# Fitting a minibinder to a putative phage metallopeptidase

A tryptophan projects from a helix on the target, a putative phage metallopeptidase domain-containing protein from Candidatus Gottesmanbacteria. Beside it lie largely hydrophobic loops and strands, bordered by charged side chains.

Target sequence: MEWIDAPDIKSSLKEIVKHLEFNHVSVDDLFCMRSYGSASRAIARIWSLPRVWRQVLNIKPQYIIEVVSERFDRLSPDEKQRTLIHELMHIPRNFSGSLVSHRGRYHRINGRSVDKLFQIFLANKKSS

Starting 63-residue minibinder: QIYDLEDFKGFKKKARKQAKDLDEFRMIMRLIRKTLKKKGKLKKEVASMTDNEFVAKMEDAFQ

Predicted complex (target, then binder):
């Protein structure tokens, strides 16, 4: 399995953060990567460090957003944007380095909520 | 403090105990290195590795 930096994903995330007004998200603190040869069934994944590492190393929160090349790169442009919006919804409003889980909160991170945000993104992008 | 490969020997042991699987271990190690590199806190040997070289060197913590 091989991983490379994905500056195209970082650019897409900048646009999403801008047009959805996700002011809590620090794009400079996101590492964006593309994986090849992954056994994962996910289209994309988000990763963070456990709190103990941030304390021991005296570092502020950082995230990796990974797209799985075999599943993500074949998506339509709209599906790619929806996927990236979905991953950003895992980032808590305090940008703490924790992740919003699917259990008990799955209704907030689902196809309908992602679609609602995607329509807002499209509308705001056209107005700029 | 500037971190070297000897420091990462300690980090990989702790990360192995925390990680649920190999993928989580790999990402913990990547995040630690990428963040310390961004802060200029890595010795040249560790800083000059590719991410893939670094992770391959850390993976021996998984039996």
């Amino acid at each position: 399995m091989e991983w490379i930096d994905a500056p195209d994903i970082k650019s897409s995330l900048k646009e999403i953060v801008k047009h959805l007004e996700f002011n809590h998200v620090s794009v400079d603190d996101l590492f964006c990567m593309r994986s090849y040869g992954s056994a994962s069934r996910a289209i994309a994944r988000i990763w963070s460090l456990p709190r103990v590492w941030r304390q021991v190393l005296n570092i502020k929160p950082q995230y990796i957003i990974e797209v799985v090349s075999e599943r993500f790169d074949r998506l339509s442009p709209d599906e790619k944007q929806r996927t990236l919006i979905h991953e950003l919804m895992h980032i808590p409003r305090n940008f703490s380095g924790s992740l919003v889980s699917h259990r008990g909160r799955y209704h907030r991170i689902n196809g309908r909520s992602v679609d609602k945000l995607f329509q807002i993104f499209l509308a705001n992008k056209k107005s700029s | 403090q500037i971190y070297d490969l000897e420091d990462f020997k300690g980090f990989k042991k702790k990360a192995r105990k925390q990680a649920k699987d190999l993928d989580e271990f790999r990402m913990i190690m990547r995040l630690i290195r990428k963040t310390l590199k961004k802060k200029g806190k890595l010795k040249k040997e560790v800083a000059s590795m590719t991410d893939n070289e670094f992770v391959a060197k850390m993976e021996d913590a998984f039996q």

The starting binder met that tryptophan, the target's Trp53, with its first two helices, and helix 2 continued across the strands. Each variant was compared with its parent sequence, the best design up to that point. All structures and binding effects here were computed, and only experiments could confirm them.

## 1. D23K

D23K sharply reduced predicted binding. The binder's Asp23, in helix 2, had formed a salt bridge with the target's Arg45. With lysine, no reliable bound arrangement emerged, plausibly because attraction became repulsion.

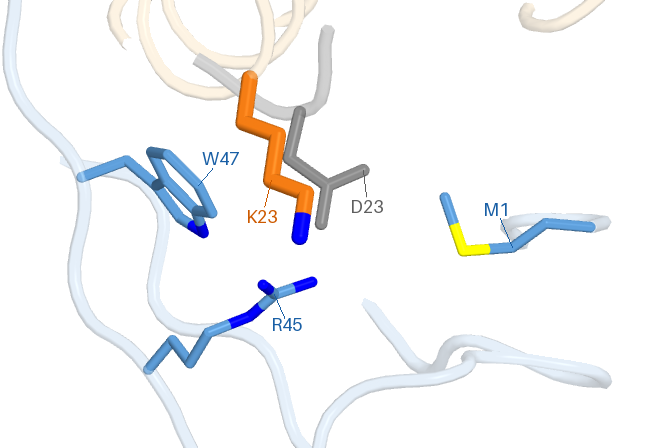
D23K overlaid on the parent's pose near target Met1, Arg45 and Trp47, with the old side chain gray, the new one orange and target residues blue. Throughout, dashed lines are the polar contacts of just the one model drawn; the text goes by what most predictions agree on, which may be fewer bonds.

## 2. K38Y

Computed binding went down with K38Y. Lys38, farther along binder helix 2, had formed a salt bridge with target Asp29 and a hydrogen bond to the Asp28 backbone. Tyrosine only grazed target Asp28 and Gln62, suggesting that this acidic loop prefers a positive partner.

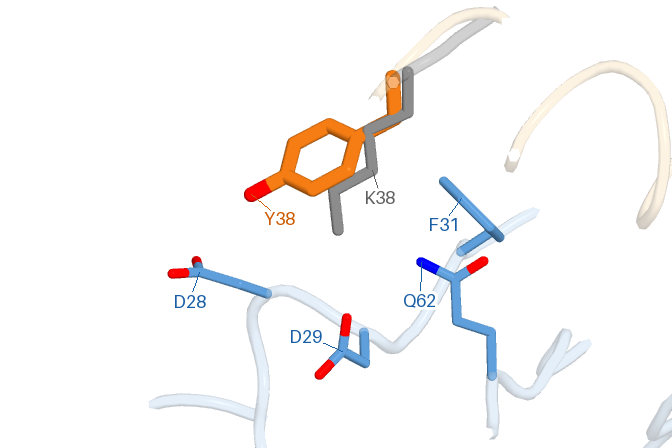
K38Y beside target Asp28, Asp29, Phe31 and Gln62.

## 3. I28L and K39R

Together, I28L and K39R reduced predicted binding. In binder helix 2, Ile28 had nestled against target Leu49, Pro50 and Trp53, whereas leucine, branching differently, kept only Pro50. Arginine lost the contact Lys39 had made with target Ile59. Either loss could have mattered.

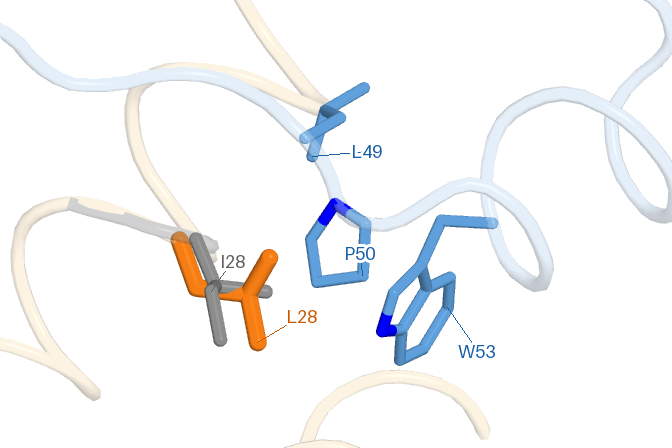
I28L with target Leu49, Pro50 and Trp53.

## 4. F11L

F11L lowered computed binding. In binder helix 1, leucine touched target Trp53 and Leu57 just as Phe11 had, so the contacts did not explain the drop. Perhaps the broader aromatic ring covered them better.

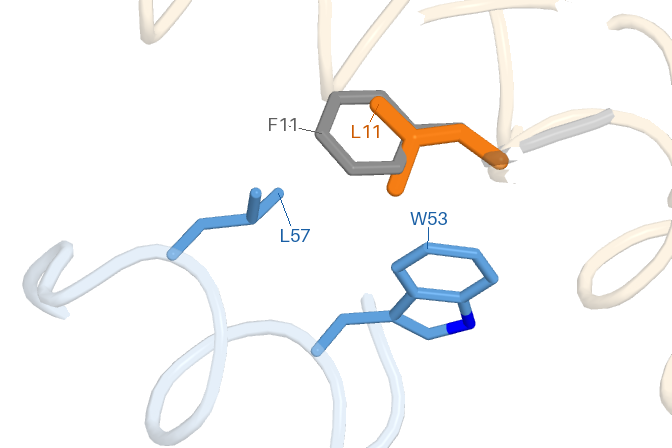
F11L facing target Trp53 and Leu57.

## 5. M27Y

Predicted binding fell with M27Y. Met27, in binder helix 2, had rested against target Trp3, Trp47 and Ile64. Tyrosine kept these neighbors and added a hydrogen bond to target Glu66, but its rigid bulk may have been hard to accommodate.

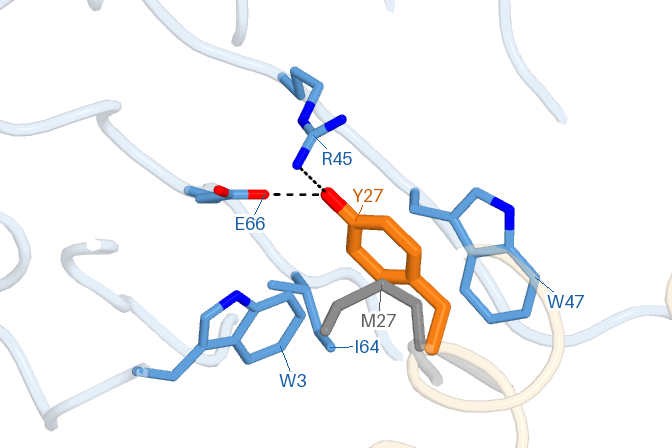
M27Y among target Trp3, Arg45, Trp47, Ile64 and Glu66.

## 6. M27A

M27A improved predicted binding and entered the parent sequence. Alanine gave up target Trp3 and Ile64 and retained Trp47, while the binder's Leu31 now reached target Tyr63. Alanine over methionine over tyrosine suggests that a small side chain lets helix 2 settle better against the strands.

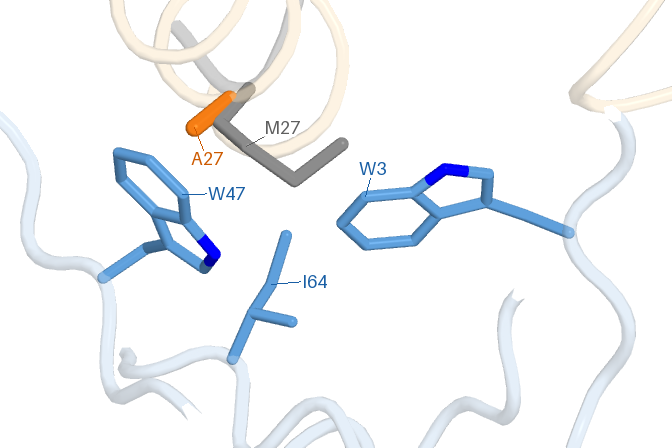
M27A near target Trp3, Trp47 and Ile64.

## 7. L31H and K41L

Computed binding dropped steeply with L31H and K41L. Leu31, in binder helix 2, had been surrounded by target residues including Phe31, Trp47, Leu49 and Ile64, while Lys41, in a binder loop, had only brushed target Asn58. The variant had no dependable docked structure. A polar histidine in that oily pocket is the likelier cause, though it was never tested alone.

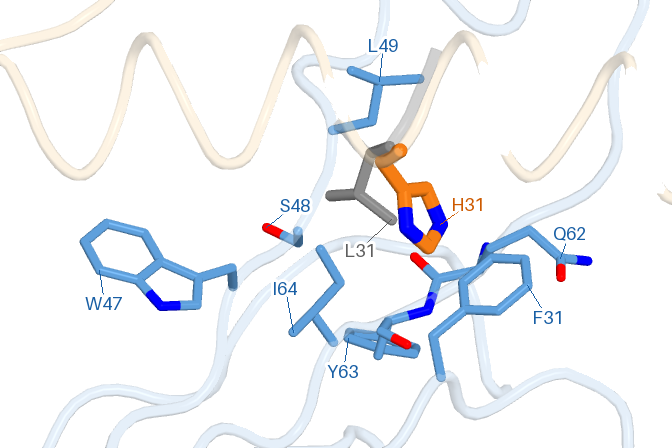
L31H overlaid on the parent's pose amid target Phe31, Trp47, Ser48, Leu49, Gln62, Tyr63 and Ile64.

## 8. Y3W and K34Y

Pairing Y3W with K34Y greatly reduced predicted binding. In the binder's opening loop, tryptophan preserved Tyr3's contact with target Leu57. In helix 2, tyrosine kept target Phe31 but lost Lys34's contact with Met33 and its salt bridge to Asp5. Binder Leu31 also slipped off target Trp47, so the added bulk may have shifted the helix.

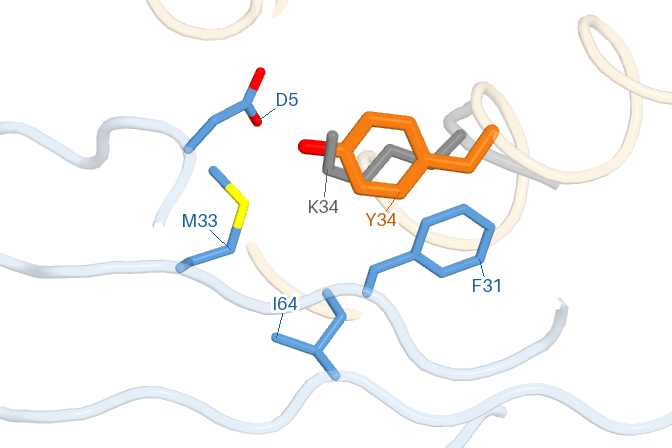
K34Y beside target Asp5, Phe31, Met33 and Ile64.

## 9. A27M and N52Y

With A27M and N52Y, computed binding went down. Methionine regained target Trp3 and Ile64, but had already fared worse than alanine. Asn52, in binder helix 4, had touched target Glu2 and hydrogen-bonded to the Trp3 backbone, whereas tyrosine found no lasting partner. Both substitutions may have contributed.

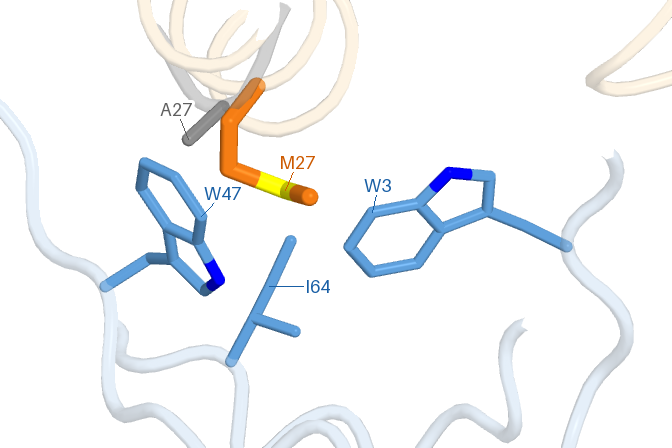
A27M near target Trp3, Trp47 and Ile64.

## 10. Q18L

Q18L cut predicted binding severely. Gln18, in binder helix 1, had both leaned against target Trp53 and hydrogen-bonded to it. Leucine's side chain cannot make that bond, and the complex could not be modelled with confidence.

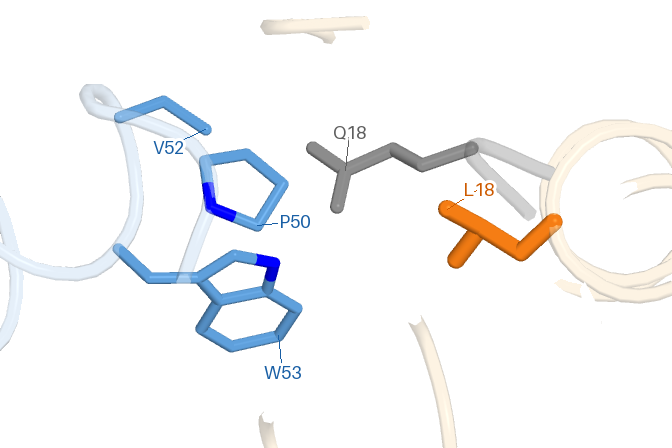
Q18L overlaid on the parent's pose by target Pro50, Val52 and Trp53.

## 11. D23Q

Computed binding fell a long way with D23Q. Glutamine replaced the salt bridge to target Arg45 with a hydrogen bond and lost the parent's contact with Trp47. Binder Ile28 and Leu31 shed contacts too, suggesting that the negative charge helped seat helix 2.

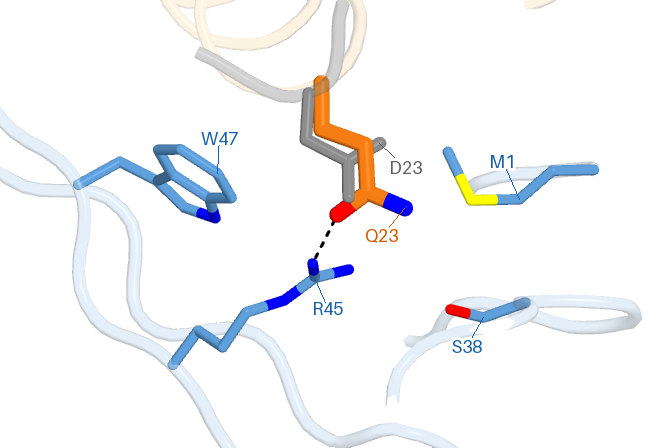
D23Q with target Met1, Ser38, Arg45 and Trp47.

## 12. Y3W and K38M

Y3W with K38M brought a large reduction in predicted binding. Tryptophan again touched target Leu57, while methionine abandoned Asp28 and Asp29 for target Phe31. Binder Ile28 lost target Trp53, and Leu31 lost Trp47. The missing charge is a plausible cause, but Y3W may share responsibility.

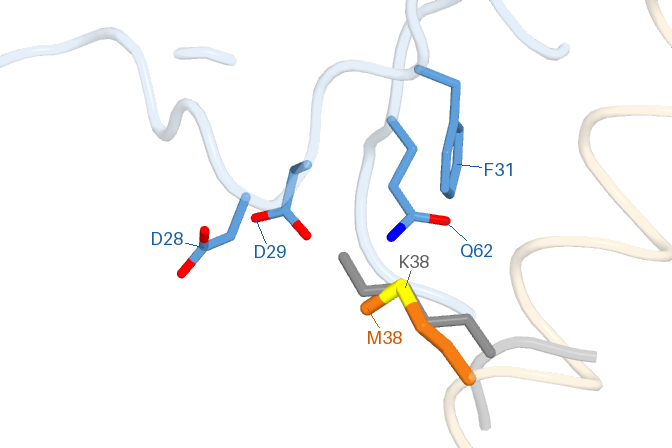
K38M near target Asp28, Asp29, Phe31 and Gln62.

## 13. E24Q and K34L

Predicted binding was improved by E24Q and K34L, and both joined M27A in the parent sequence. In binder helix 2, glutamine maintained Glu24's contact with target Trp47. Leucine kept target Phe31 while giving up Met33 and the Asp5 salt bridge, so that bridge was dispensable here. Neutral side chains may cost less to bury against these aromatic rings, but neither substitution was tested alone.

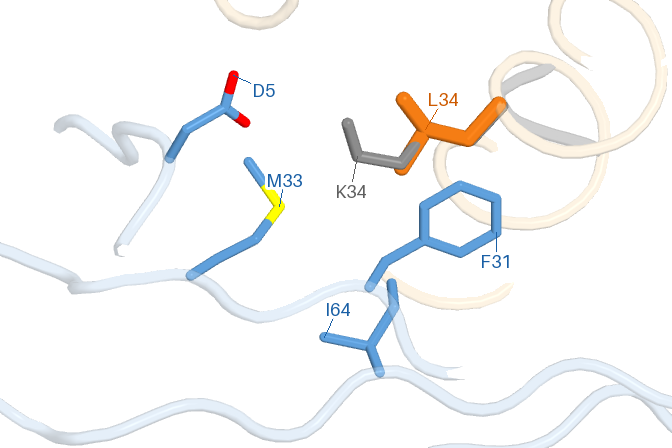
K34L beside target Asp5, Phe31, Met33 and Ile64.

## 14. A15T

A15T strongly reduced predicted binding. Like Ala15 in binder helix 1, threonine only skimmed target Trp53. However, binder Ile28 lost its contact with that ring, and binder Asp51 came near the like-charged target Asp5. The branched side chain may have disturbed how the helices fitted around the tryptophan.

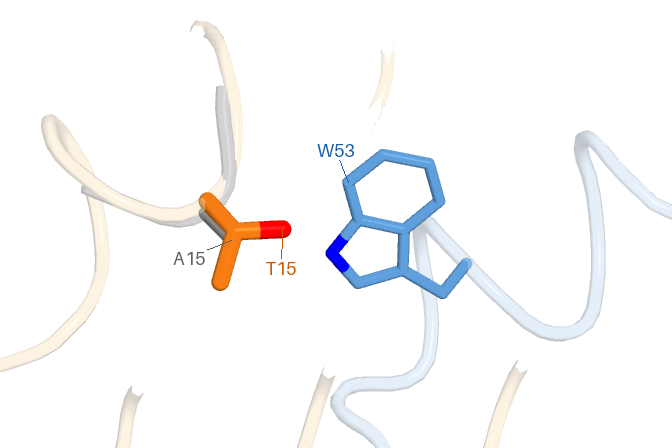
A15T next to target Trp53.

## 15. Q18Y

Computed binding declined with Q18Y. Tyrosine lay against target Trp53 and also reached Pro50, but glutamine's hydrogen bond was gone. The extra surface apparently did not make up for it.

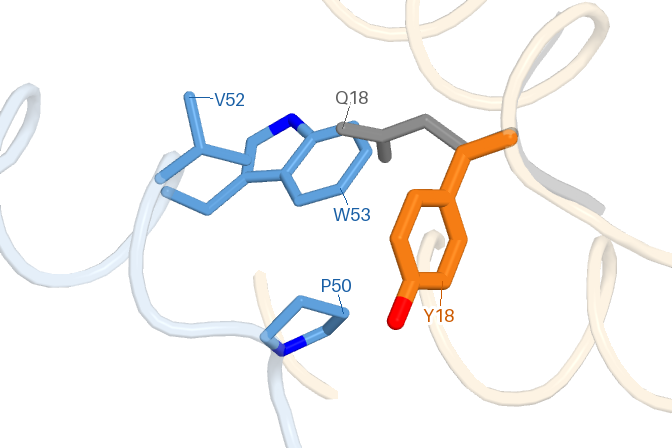
Q18Y by target Pro50, Val52 and Trp53.

## 16. K14I

K14I left predicted binding essentially unchanged and was not carried forward. Lys14, in binder helix 1, and its replacement both touched target Trp53. Lysine's hydrocarbon stem probably supplied much the same contact as isoleucine.

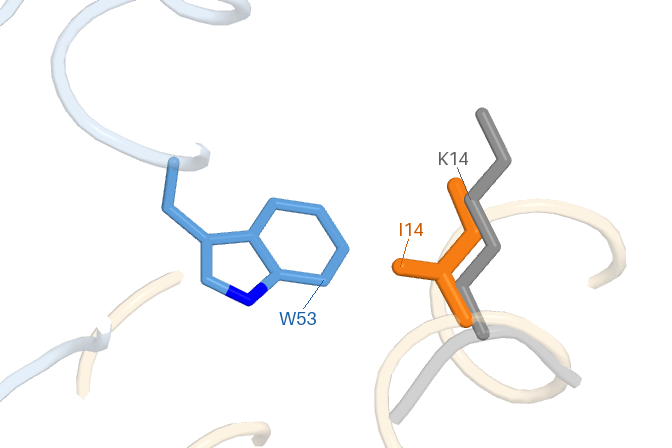
K14I alongside target Trp53.

## 17. Q18L

On the parent sequence now carrying E24Q and K34L, Q18L reduced predicted binding, though less drastically than before. Leucine stayed against target Trp53 without a hydrogen bond. Every replacement tried at this position pointed to the value of glutamine's amide.

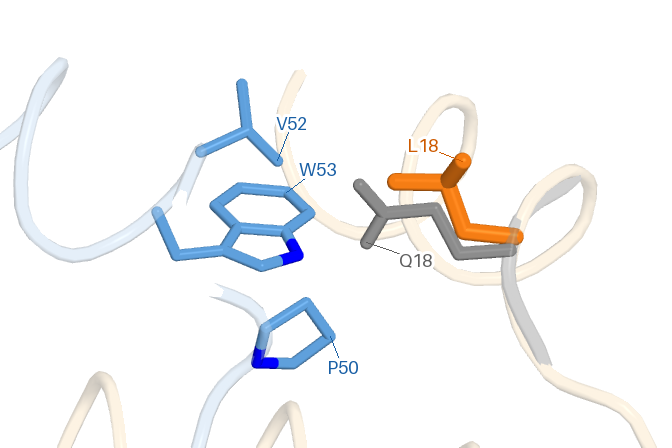
Q18L with target Pro50, Val52 and Trp53.

## 18. D23K

On this same parent sequence, D23K sent computed binding far down. This time a bound structure was obtained, with lysine touching target Trp47 but sitting close to the positive Arg45. As with glutamine, the salt bridge was lost, and here repulsion probably added to the cost.

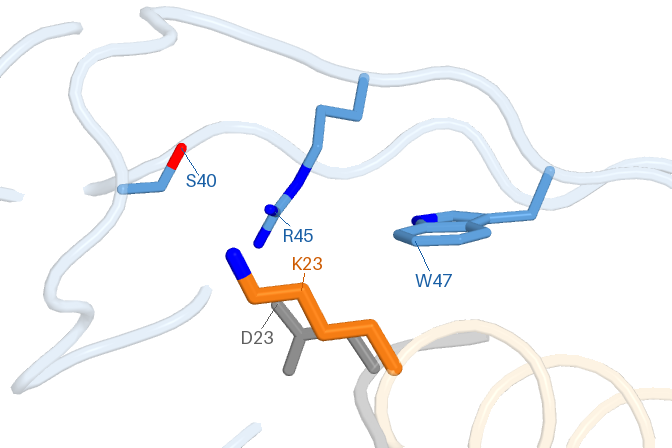
D23K near target Ser40, Arg45 and Trp47.

## What this target wants from a binder

The best design carried E24Q, M27A and K34L, with a confidently modelled interface and better predicted binding than the start.

Final sequence: QIYDLEDFKGFKKKARKQAKDLDQFRAIMRLIRLTLKKKGKLKKEVASMTDNEFVAKMEDAFQ

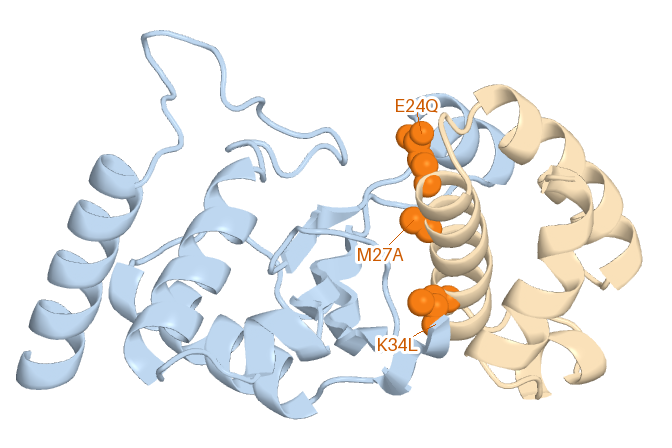
The final complex, with the target pale blue, the binder pale orange and side chains that differ from the start shown as orange spheres.

The predictions favor a hydrophobic center held between specific polar contacts. Binder Leu31 filled the pocket around target Phe31, Trp47 and Ile64, while Ile28 and Ile32 covered Leu49 and Trp53. Around target Trp53, the preferred binder residues were an aromatic Phe11, a small Ala15 and a hydrogen-bonding Gln18, with lysine or isoleucine acceptable at 14.

At the edges, the models favor a negative Asp23 opposite target Arg45 and a positive Lys38 opposite Asp29. Binder Asn52 supplied a hydrogen bond to the target's Trp3 backbone, though its contribution was not isolated. Facing the target's aromatic rings, a small residue did best at binder position 27, and neutral Gln24 and Leu34 were favored as a pair.

The predictions argue against removing the charges at 23 and 38, replacing the amide at 18, or adding bulk at 15 or 27. Histidine at 31 and tryptophan at 3 also warrant caution, although both appeared only alongside other substitutions.